# Fitting a nanobody to a 4-phosphopantetheinyl transferase

This site on the 4-phosphopantetheinyl transferase from Glaciihabitans mixes hydrophobic helical surface with acidic and basic side chains. A binder has to cover the greasy part without burying charges it cannot satisfy. Every structure and binding outcome here comes from computation, and none from experiment.

Target: MARTLQPADRAEALAALSAHEQGRLDATPRHKQDDFLAGRLLLRRLVTELTGDADVEIVAKCPDCGGPHGQPTVPDSTVWLSLSHGVDAVVAAASLEGRVGVDVERLDQPEALEAIRSLTGEATTQRWTRVEAILKADGRGLRVDPSQVVIEGDTGWVRGEATRYALEERELAPGLRASLAAEF

Starting nanobody: QVQLQESGGGLVQPGGSLRLSCAASGFTISDSTMGWFRQAPGKEREFVAASISRFGITNYADSVKGRFTISTDNAKNTVYLQMNSLNSGDTAVYYCAARRRWSVFMSRENNYDYWGQGTQVTVSS

Folding the sequences together gives this model.
């Protein structure tokens, strides 16, 4: 769901930050700080809705470098999370049933089509958002070659992997598309 | 700590060439989208060129196609901009930019998380 933070939402997000997350906020350029806060707020609200636990810590640790840019998780929990930032949009997904991935993009980006064709075989932004959502659900993200993603109808997977993802699409606003990949 | 350090700017005659370098630290450029932007006096910053280093995929602004070449040296964690056939319209401060997790959306400056301080390129008239 795309949002500009209201003052009360900003205050709620700030109050819930851990010391580590406060450090990340302080290191984030000022013009991107509301996007960071919106992402944390959305993830916390989803986790609370699913688990009933309002006091959770969300960690985003990269498995390659240990830095703070990895897939969001809740330590010691079975909840799966995904977050995507687009132009004027932040979208989050959560599940207790298995892996999830979400990607949001504006459709009118002709400058990207050649790269998308080269990487996926199809020059559409819709194809890209579906591929990204699957790779986020996989957990390795773009460390996996996008050409390894197979999509048949509304089902996708990474070649060589057994896990399957149901794909859903939603237009959040004119020309703004989100793709969700959910393990089934 | 992520850092981008440009070098190689300077004064050059019309028709001349210049090579800019951007050394990256705190992340691996092979996993990133690396870009070059420029800002002439009194104008907005504009896209010049970008690369998804891992796949050798590049994108160029129309105004520089055929004259500029972006390249990377992953072993040195450095991205380059070779600028040939320079003209007065190329005079600007050139900025190196990075998005740590690469993206196919290479030309939009808001997609880049980290920026260098810039290096001046001046093409004498």
């Amino acid at each position: 769901m795309a949002r500009t933070l209201q003052p009360a939402d900003r205050a709620e997000a700030l109050a819930a930050l851990s010391a580590h997350e406060q450090g990340r906020l302080d290191a984030t350029p000022r013009h991107k700080q509301d996007d960071f806060l919106a992402g944390r707020l959305l993830l916390r609200r989803l986790v609370t809705e699913l688990t009933g636990d309002a006091d959770v810590e969300i960690v985003a640790k990269c498995p390659d470098c240990g830095g703070p840019h990895g897939q969001p998780t809740v330590p010691d929990s079975t909840v799966w999370l995904s977050l995507s930032h687009g132009v004027d949009a932040v979208v989050a997904a959560a599940s207790l049933e298995g892996r999830v991935g979400v990607d949001v993009e504006r459709l009118d980006q002709p400058e990207a089509l050649e790269a998308i064709r080269s990487l996926t075989g199809e020059a559409t932004t819709q194809r890209w958002t579906r591929v990204e959502a699957i790779l986020k659900a996989d957990g390795r993200g773009l460390r996996v070659d996008p050409s390894q993603v197979v999509i048949e109808g509304d089902t996708g997977w990474v070649r060589g992997e057994a896990t399957r993802y149901a794909l859903e699409e939603r237009e959040l606003a004119p020309g703004l598309r989100a793709s969700l990949a959910a393990e089934f | 700590q992520v850092q981008l350090q440009e070098s190689g700017g300077g004064l050059v005659q019309p028709g001349g060439s210049l090579r800019l370098s951007c050394a990256a630290s705190g992340f691996t450029i092979s996993d990133s989208t690396m870009g070059w932007f420029r800002q002439a006096p009194g104008k907005e910053r504009e896209f010049v060129a970008a690369s998804i280093s891992r796949f050798g995929i590049t994108n160029y602004a129309d105004s520089v196609k055929g004259r500029f070449t972006i390249s990377t040296d992953n072993a040195k964690n450095t991205v380059y901009l070779q600028m040939n056939s320079l003209n007065s319209g190329d005079t600007a401060v050139y900025y190196c930019a990075a998005r740590r997790r690469w993206s196919v959306f290479m030309s939009r400056e808001n997609n880049y998380d980290y920026w260098g301080q810039g290096t001046q390129v001046t093409v004498s008239s």

Numbering runs sequentially along each chain, with no antibody scheme. The nanobody's CDR2 contributes Arg54, Phe55, Ile57 and Asn59, and CDR3 contributes Trp102, Val104 and Phe105. Each candidate makes two swaps in the working design, the best nanobody so far.

## Arginine 100 to tyrosine, serine 107 to lysine

These CDR3 residues only graze the target, Arg100 at Cys65 and Ser107 at Glu111. Predicted binding is diminished by the pair. No reliable pose emerges, so contacts cannot explain the loss.

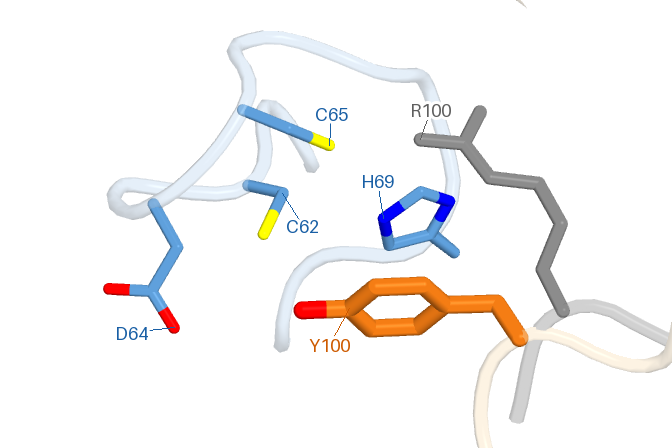
Arginine 100 to tyrosine near target Cys65 and His69, with the old side chain gray, the new one orange and target residues blue. Only one of the repeated predictions is pictured each time, with dashes for its possible hydrogen bonds; some don't hold up in repeat predictions, and the text doesn't count them.

## Arginine 54 to glycine, tyrosine 112 to phenylalanine

Arg54 hydrogen-bonds to the backbone of target Leu142 and Arg143, while Tyr112 has no lasting contact. The modeled interaction suffers badly, and the pose becomes uncertain. Glycine may loosen CDR2, though the lost tyrosine hydroxyl could also matter.

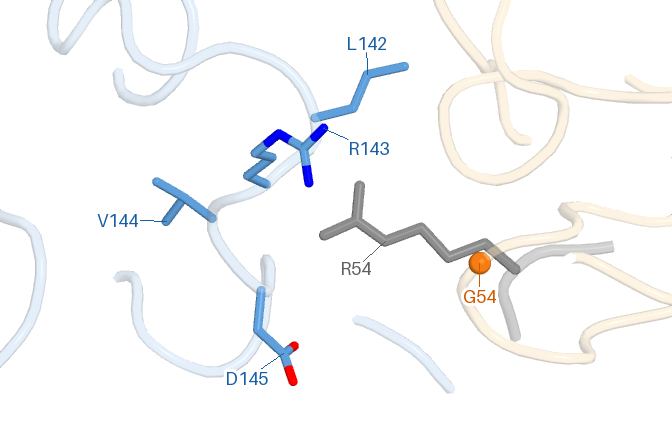
Arginine 54 to glycine beside target Leu142 through Asp145.

## Arginine 101 to glutamine, serine 107 to valine

Arg101 brushes target His69, and Ser107 brushes target Glu111. In the model, these swaps appear to impair binding severely. There is no dependable pose, and such light original contacts offer little explanation.

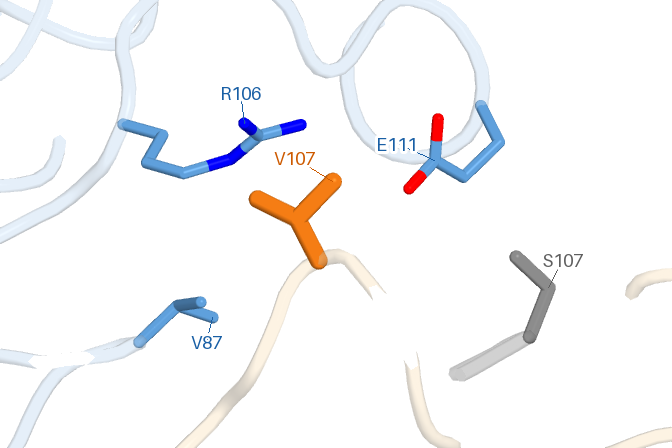
Serine 107 to valine, laid onto the earlier design's pose, near target Val87, Arg106 and Glu111.

## Arginine 54 to glutamine, arginine 101 to asparagine

This candidate replaces both the arginine bonded to the target's Leu142–Arg143 backbone and the one near its His69. It is predicted to bind about as tightly as the working design, which stays. Gln54 makes no steady contact, and Asn101 still grazes His69. Arg54's hydrogen bonds therefore look dispensable, unless Asn101 compensates.

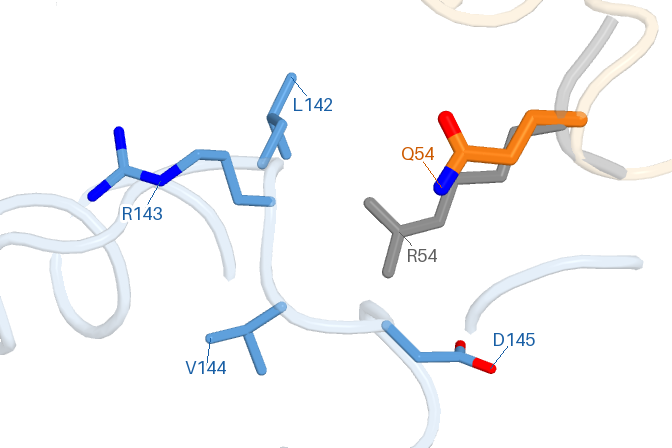
Arginine 54 to glutamine beside target Leu142 through Asp145.

## Arginine 108 to aspartate, aspartate 113 to tyrosine

Arg108 lightly touches target Val87, Gln109 and Glu111, and Asp113 lies near target Lys32. With both swaps in place, predicted engagement is far worse, and no clear pose forms. Charge is a plausible cause: one swap brings an acid toward a glutamate, and the other removes an acid from beside a lysine.

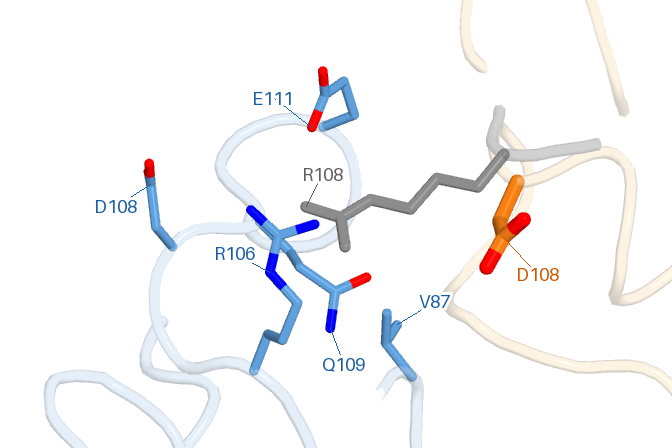
Arginine 108 to aspartate near target Val87, Gln109 and Glu111.

## Phenylalanine 55 to tyrosine, phenylalanine 105 to leucine

Phe55 packs against target Leu119, Asp145 and Pro146, and Phe105 against target Glu105, Gln109, Ala112 and Trp128. Computed binding is greatly diminished, with no trustworthy pose. The added hydroxyl may be hard to accommodate, or leucine may fail to cover what the flat ring did.

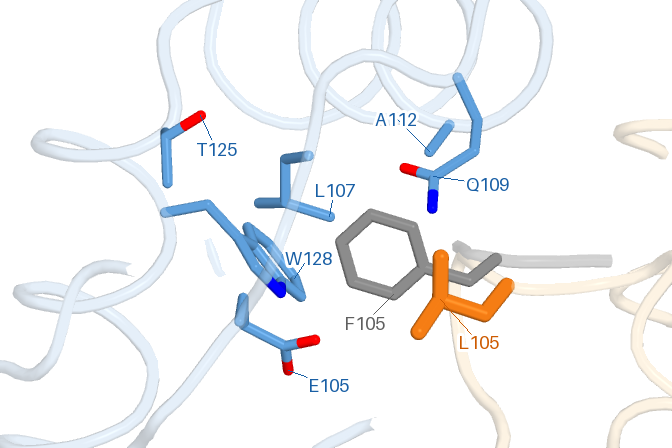
Phenylalanine 105 to leucine among target Glu105, Gln109, Ala112 and Trp128.

## Arginine 100 to glutamate, serine 107 to tyrosine

Arg100 and Ser107 have only glancing contacts, with target Cys65 and Glu111 respectively. The predicted interaction benefits, and this becomes the working design.

Glu100 still just reaches Cys65, but Tyr107 packs on target Glu111 and Ala112 and hydrogen-bonds to Gln109. Tyrosine suits a partly polar helix surface because it offers both a ring and a hydroxyl. That may explain the gain, although the charge reversal could contribute. Elsewhere, Phe55 loses target Pro146, and Arg101 settles against target His69, close to the like charge of Arg143.

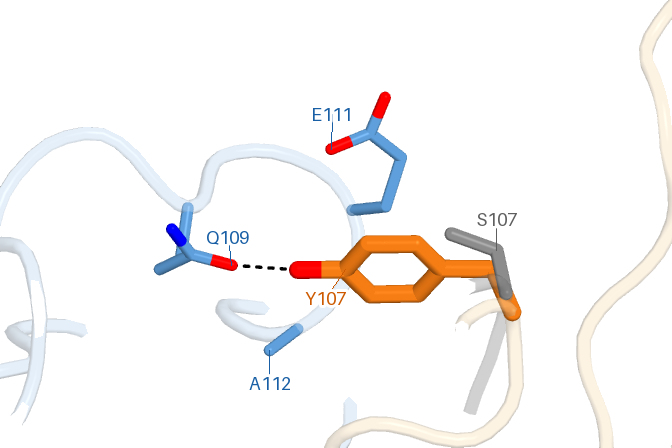
Serine 107 to tyrosine beside target Gln109, Glu111 and Ala112.

## Phenylalanine 55 to valine, tryptophan 102 to valine

Phe55 now rests on target Leu119 and Asp145, while Trp102 spans target Leu119, Trp128, Leu142 and Pro146. The swaps appear to weaken modeled binding drastically. Val55 keeps only Leu119, and Val102 scarcely reaches Leu119 and Leu142. Valine is probably too small to cover this broad hydrophobic patch.

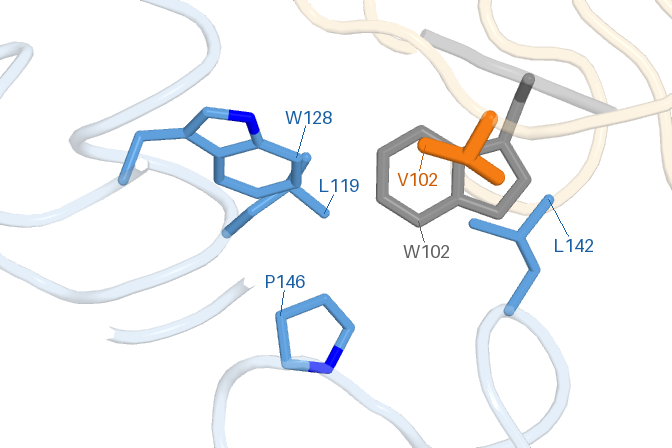
Tryptophan 102 to valine among target Leu119, Trp128, Leu142 and Pro146.

## Phenylalanine 55 to tyrosine, tyrosine 112 to arginine

Phe55 lies on target Leu119 and Asp145, and Tyr112 now skims target Lys32. This candidate is expected to bind much more loosely, and it finds no settled pose. Arg112 could be repelled by the lysine. Both candidates carrying Tyr55 also fare badly, which casts suspicion on its hydroxyl without isolating it.

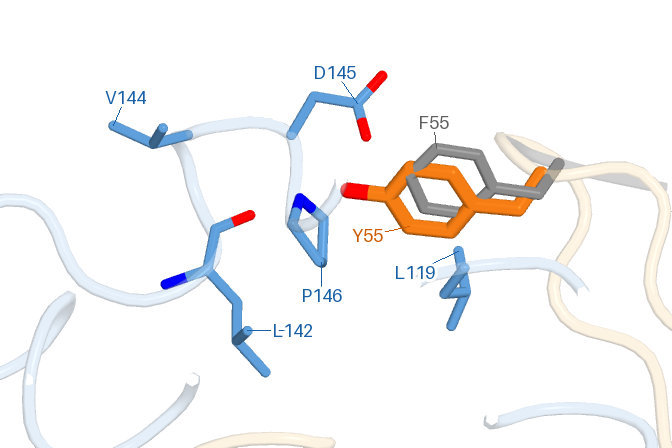
Phenylalanine 55 to tyrosine, laid onto the earlier design's pose, near target Leu119, Asp145 and Pro146.

## Isoleucine 57 to serine, tyrosine 107 to serine

Ile57 covers target Ala115, Ser118 and Leu119, while Tyr107 engages target Gln109, Glu111 and Ala112. With two serines in place, the target is engaged far worse in the prediction, and the pose is unresolved. Shrinking both side chains probably strips packing from two stretches of the same helix.

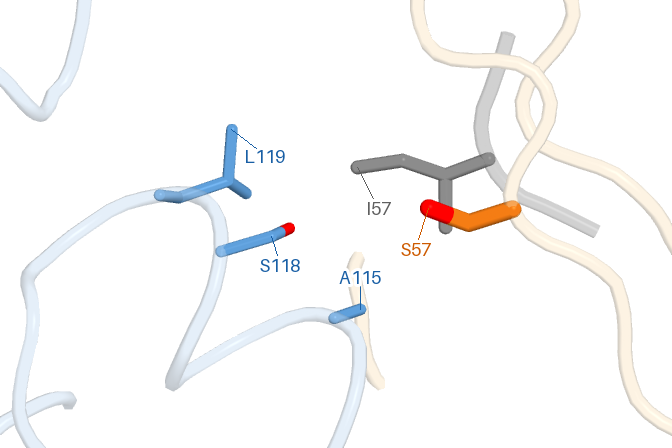
Isoleucine 57 to serine against target Ala115, Ser118 and Leu119.

## Glutamate 100 to tryptophan, tryptophan 102 to tyrosine

Glu100 grazes target Cys65, and Trp102 covers target Leu119, Trp128, Leu142 and Pro146. Predicted binding is sharply diminished.

Tyr102 keeps three partners but loses Leu119, and Trp100 packs on target His69, which Arg101 leaves. New contacts appear, including a salt bridge from Arg101 to target Glu132 and a hydrogen bond from Asn110 to target His31. These peripheral gains apparently cannot offset a smaller ring at 102, added bulk at 100, or both.

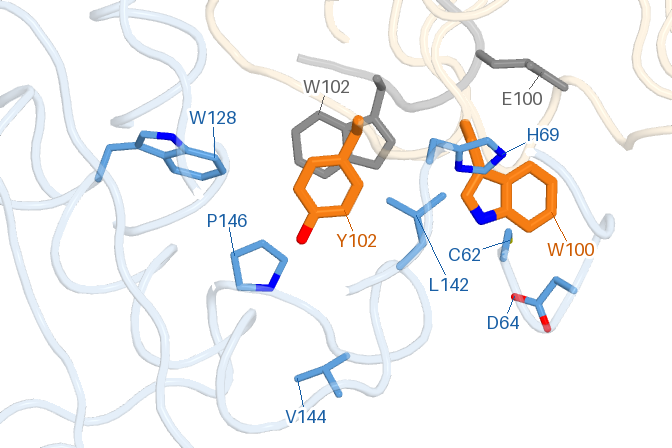
Tryptophan 102 to tyrosine and glutamate 100 to tryptophan, with target His69, Trp128, Leu142 and Pro146.

## Phenylalanine 105 to glutamine, tyrosine 107 to arginine

Both rings lie against target Gln109 and Ala112, with Phe105 also reaching target Glu105 and Trp128, and Tyr107 reaching Glu111. The computed interaction suffers heavily, leaving no credible pose. Despite the nearby glutamates, flexible polar side chains seem poor substitutes for aromatic packing.

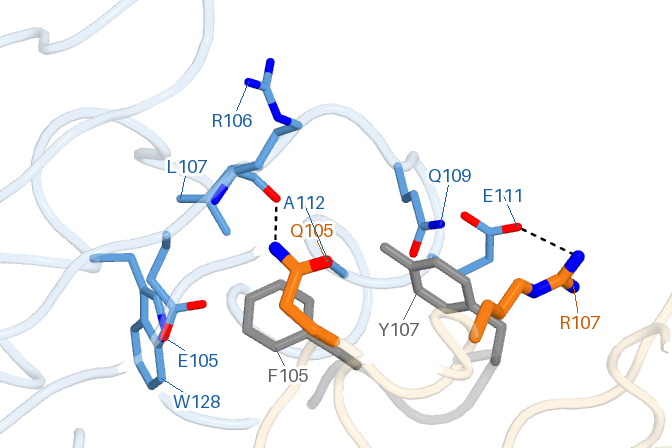
Phenylalanine 105 to glutamine and tyrosine 107 to arginine, with target Glu105, Gln109, Glu111, Ala112 and Trp128.

## Valine 104 to arginine, phenylalanine 105 to glycine

Val104 nestles against target Ala115, Ile116 and Trp128, and Phe105 shares that tryptophan. Modeled binding appears severely impaired, and no firm placement is found. Arginine would push a large, charged group into a nonpolar spot, while glycine removes the neighboring ring. Either could be enough.

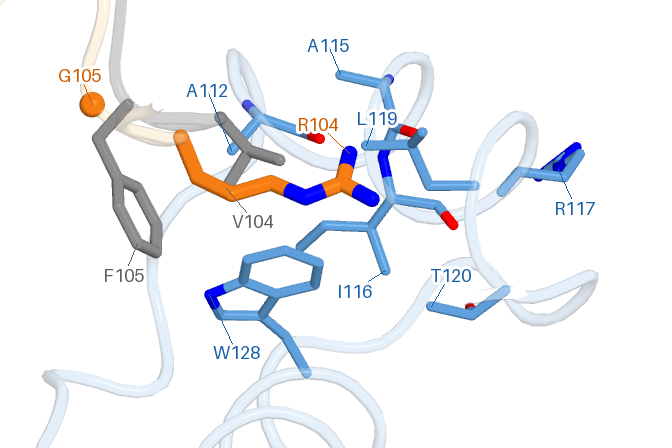
Valine 104 to arginine and phenylalanine 105 to glycine, laid onto the earlier design's pose, near target Ala115, Ile116 and Trp128.

## Arginine 101 to valine, valine 104 to proline

Arg101 packs on and hydrogen-bonds to target His69 but sits near target Arg143. Val104 touches target Ala115, Ile116 and Trp128. This candidate is predicted to bind more tightly, and it becomes the working design.

Val101 packs on target His69 and Leu142 with no charge to oppose Arg143. Pro104 keeps Ile116 and Trp128 and may stiffen the loop, while Phe105 gains Ile116. Charge relief and rigidity are both plausible reasons, and the gain comes even though Tyr107 loses target Gln109 and Ala112, and Ile57 loses Ser118.

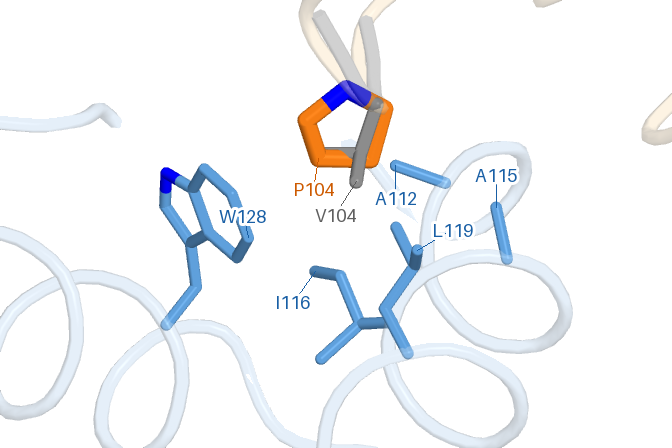
Valine 104 to proline among target Ala112, Ala115, Ile116 and Trp128.

## Arginine 99 to asparagine, asparagine 110 to tyrosine

Arg99 has no persistent target contact, and Asn110 only brushes target Lys32 and Val87. With these swaps in place, predicted engagement is better, and both are kept.

Tyr110 packs on target His31 and Lys32, makes a backbone hydrogen bond with His31 and hydrogen-bonds to Asp35. Ring and hydroxyl again suit a polar helix, making this the likelier contributor, although Asn99, still out of contact, could act indirectly. Phe55 regains target Pro146, Ile57 regains Ser118 and Tyr107 recovers its bond to Gln109, while the nanobody's Tyr114 loses target Pro29.

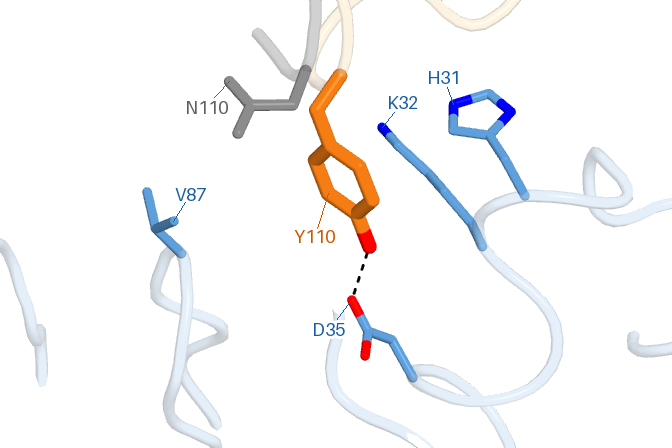
Asparagine 110 to tyrosine beside target His31, Lys32, Asp35 and Val87.

## The resulting nanobody

That candidate is the best overall, carrying Asn99, Glu100, Val101, Pro104, Tyr107 and Tyr110. Its interface is confidently modeled, and it is predicted to bind far better than the starting nanobody.

Final sequence: QVQLQESGGGLVQPGGSLRLSCAASGFTISDSTMGWFRQAPGKEREFVAASISRFGITNYADSVKGRFTISTDNAKNTVYLQMNSLNSGDTAVYYCAANEVWSPFMYREYNYDYWGQGTQVTVSS

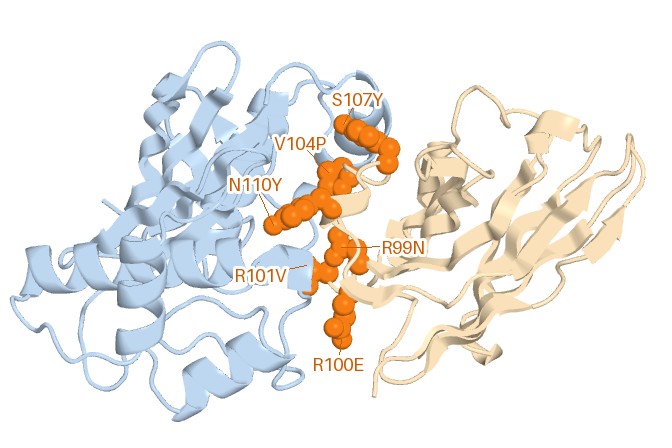
The final complex, with the target pale blue, the nanobody pale orange and side chains that differ from the start as orange spheres.

## What this target wants

The predictions favor a hydrophobic center over target Ile116, Leu119, Trp128, Leu142 and Pro146. The nanobody supplies it with large rings at Phe55, Trp102 and Phe105, flanked by compact nonpolar Ile57, Val101 and Pro104.

At the rim, they favor tyrosines that both pack and hydrogen-bond: Tyr107 toward target Gln109 and Tyr110 toward target Asp35. Complementary charges complete the final model, with Arg108 bridging to target Glu105 and Asp113 to target Lys32. Arg54 and Asn59 bond to target backbone, though glutamine appears tolerable at 54.

The predictions argue against shrinking the central rings or making them polar, introducing glycine at contact positions, putting charge at 104 and facing like charges across the interface. Because every swap comes with a partner, these preferences are firmer as a pattern than for any single residue.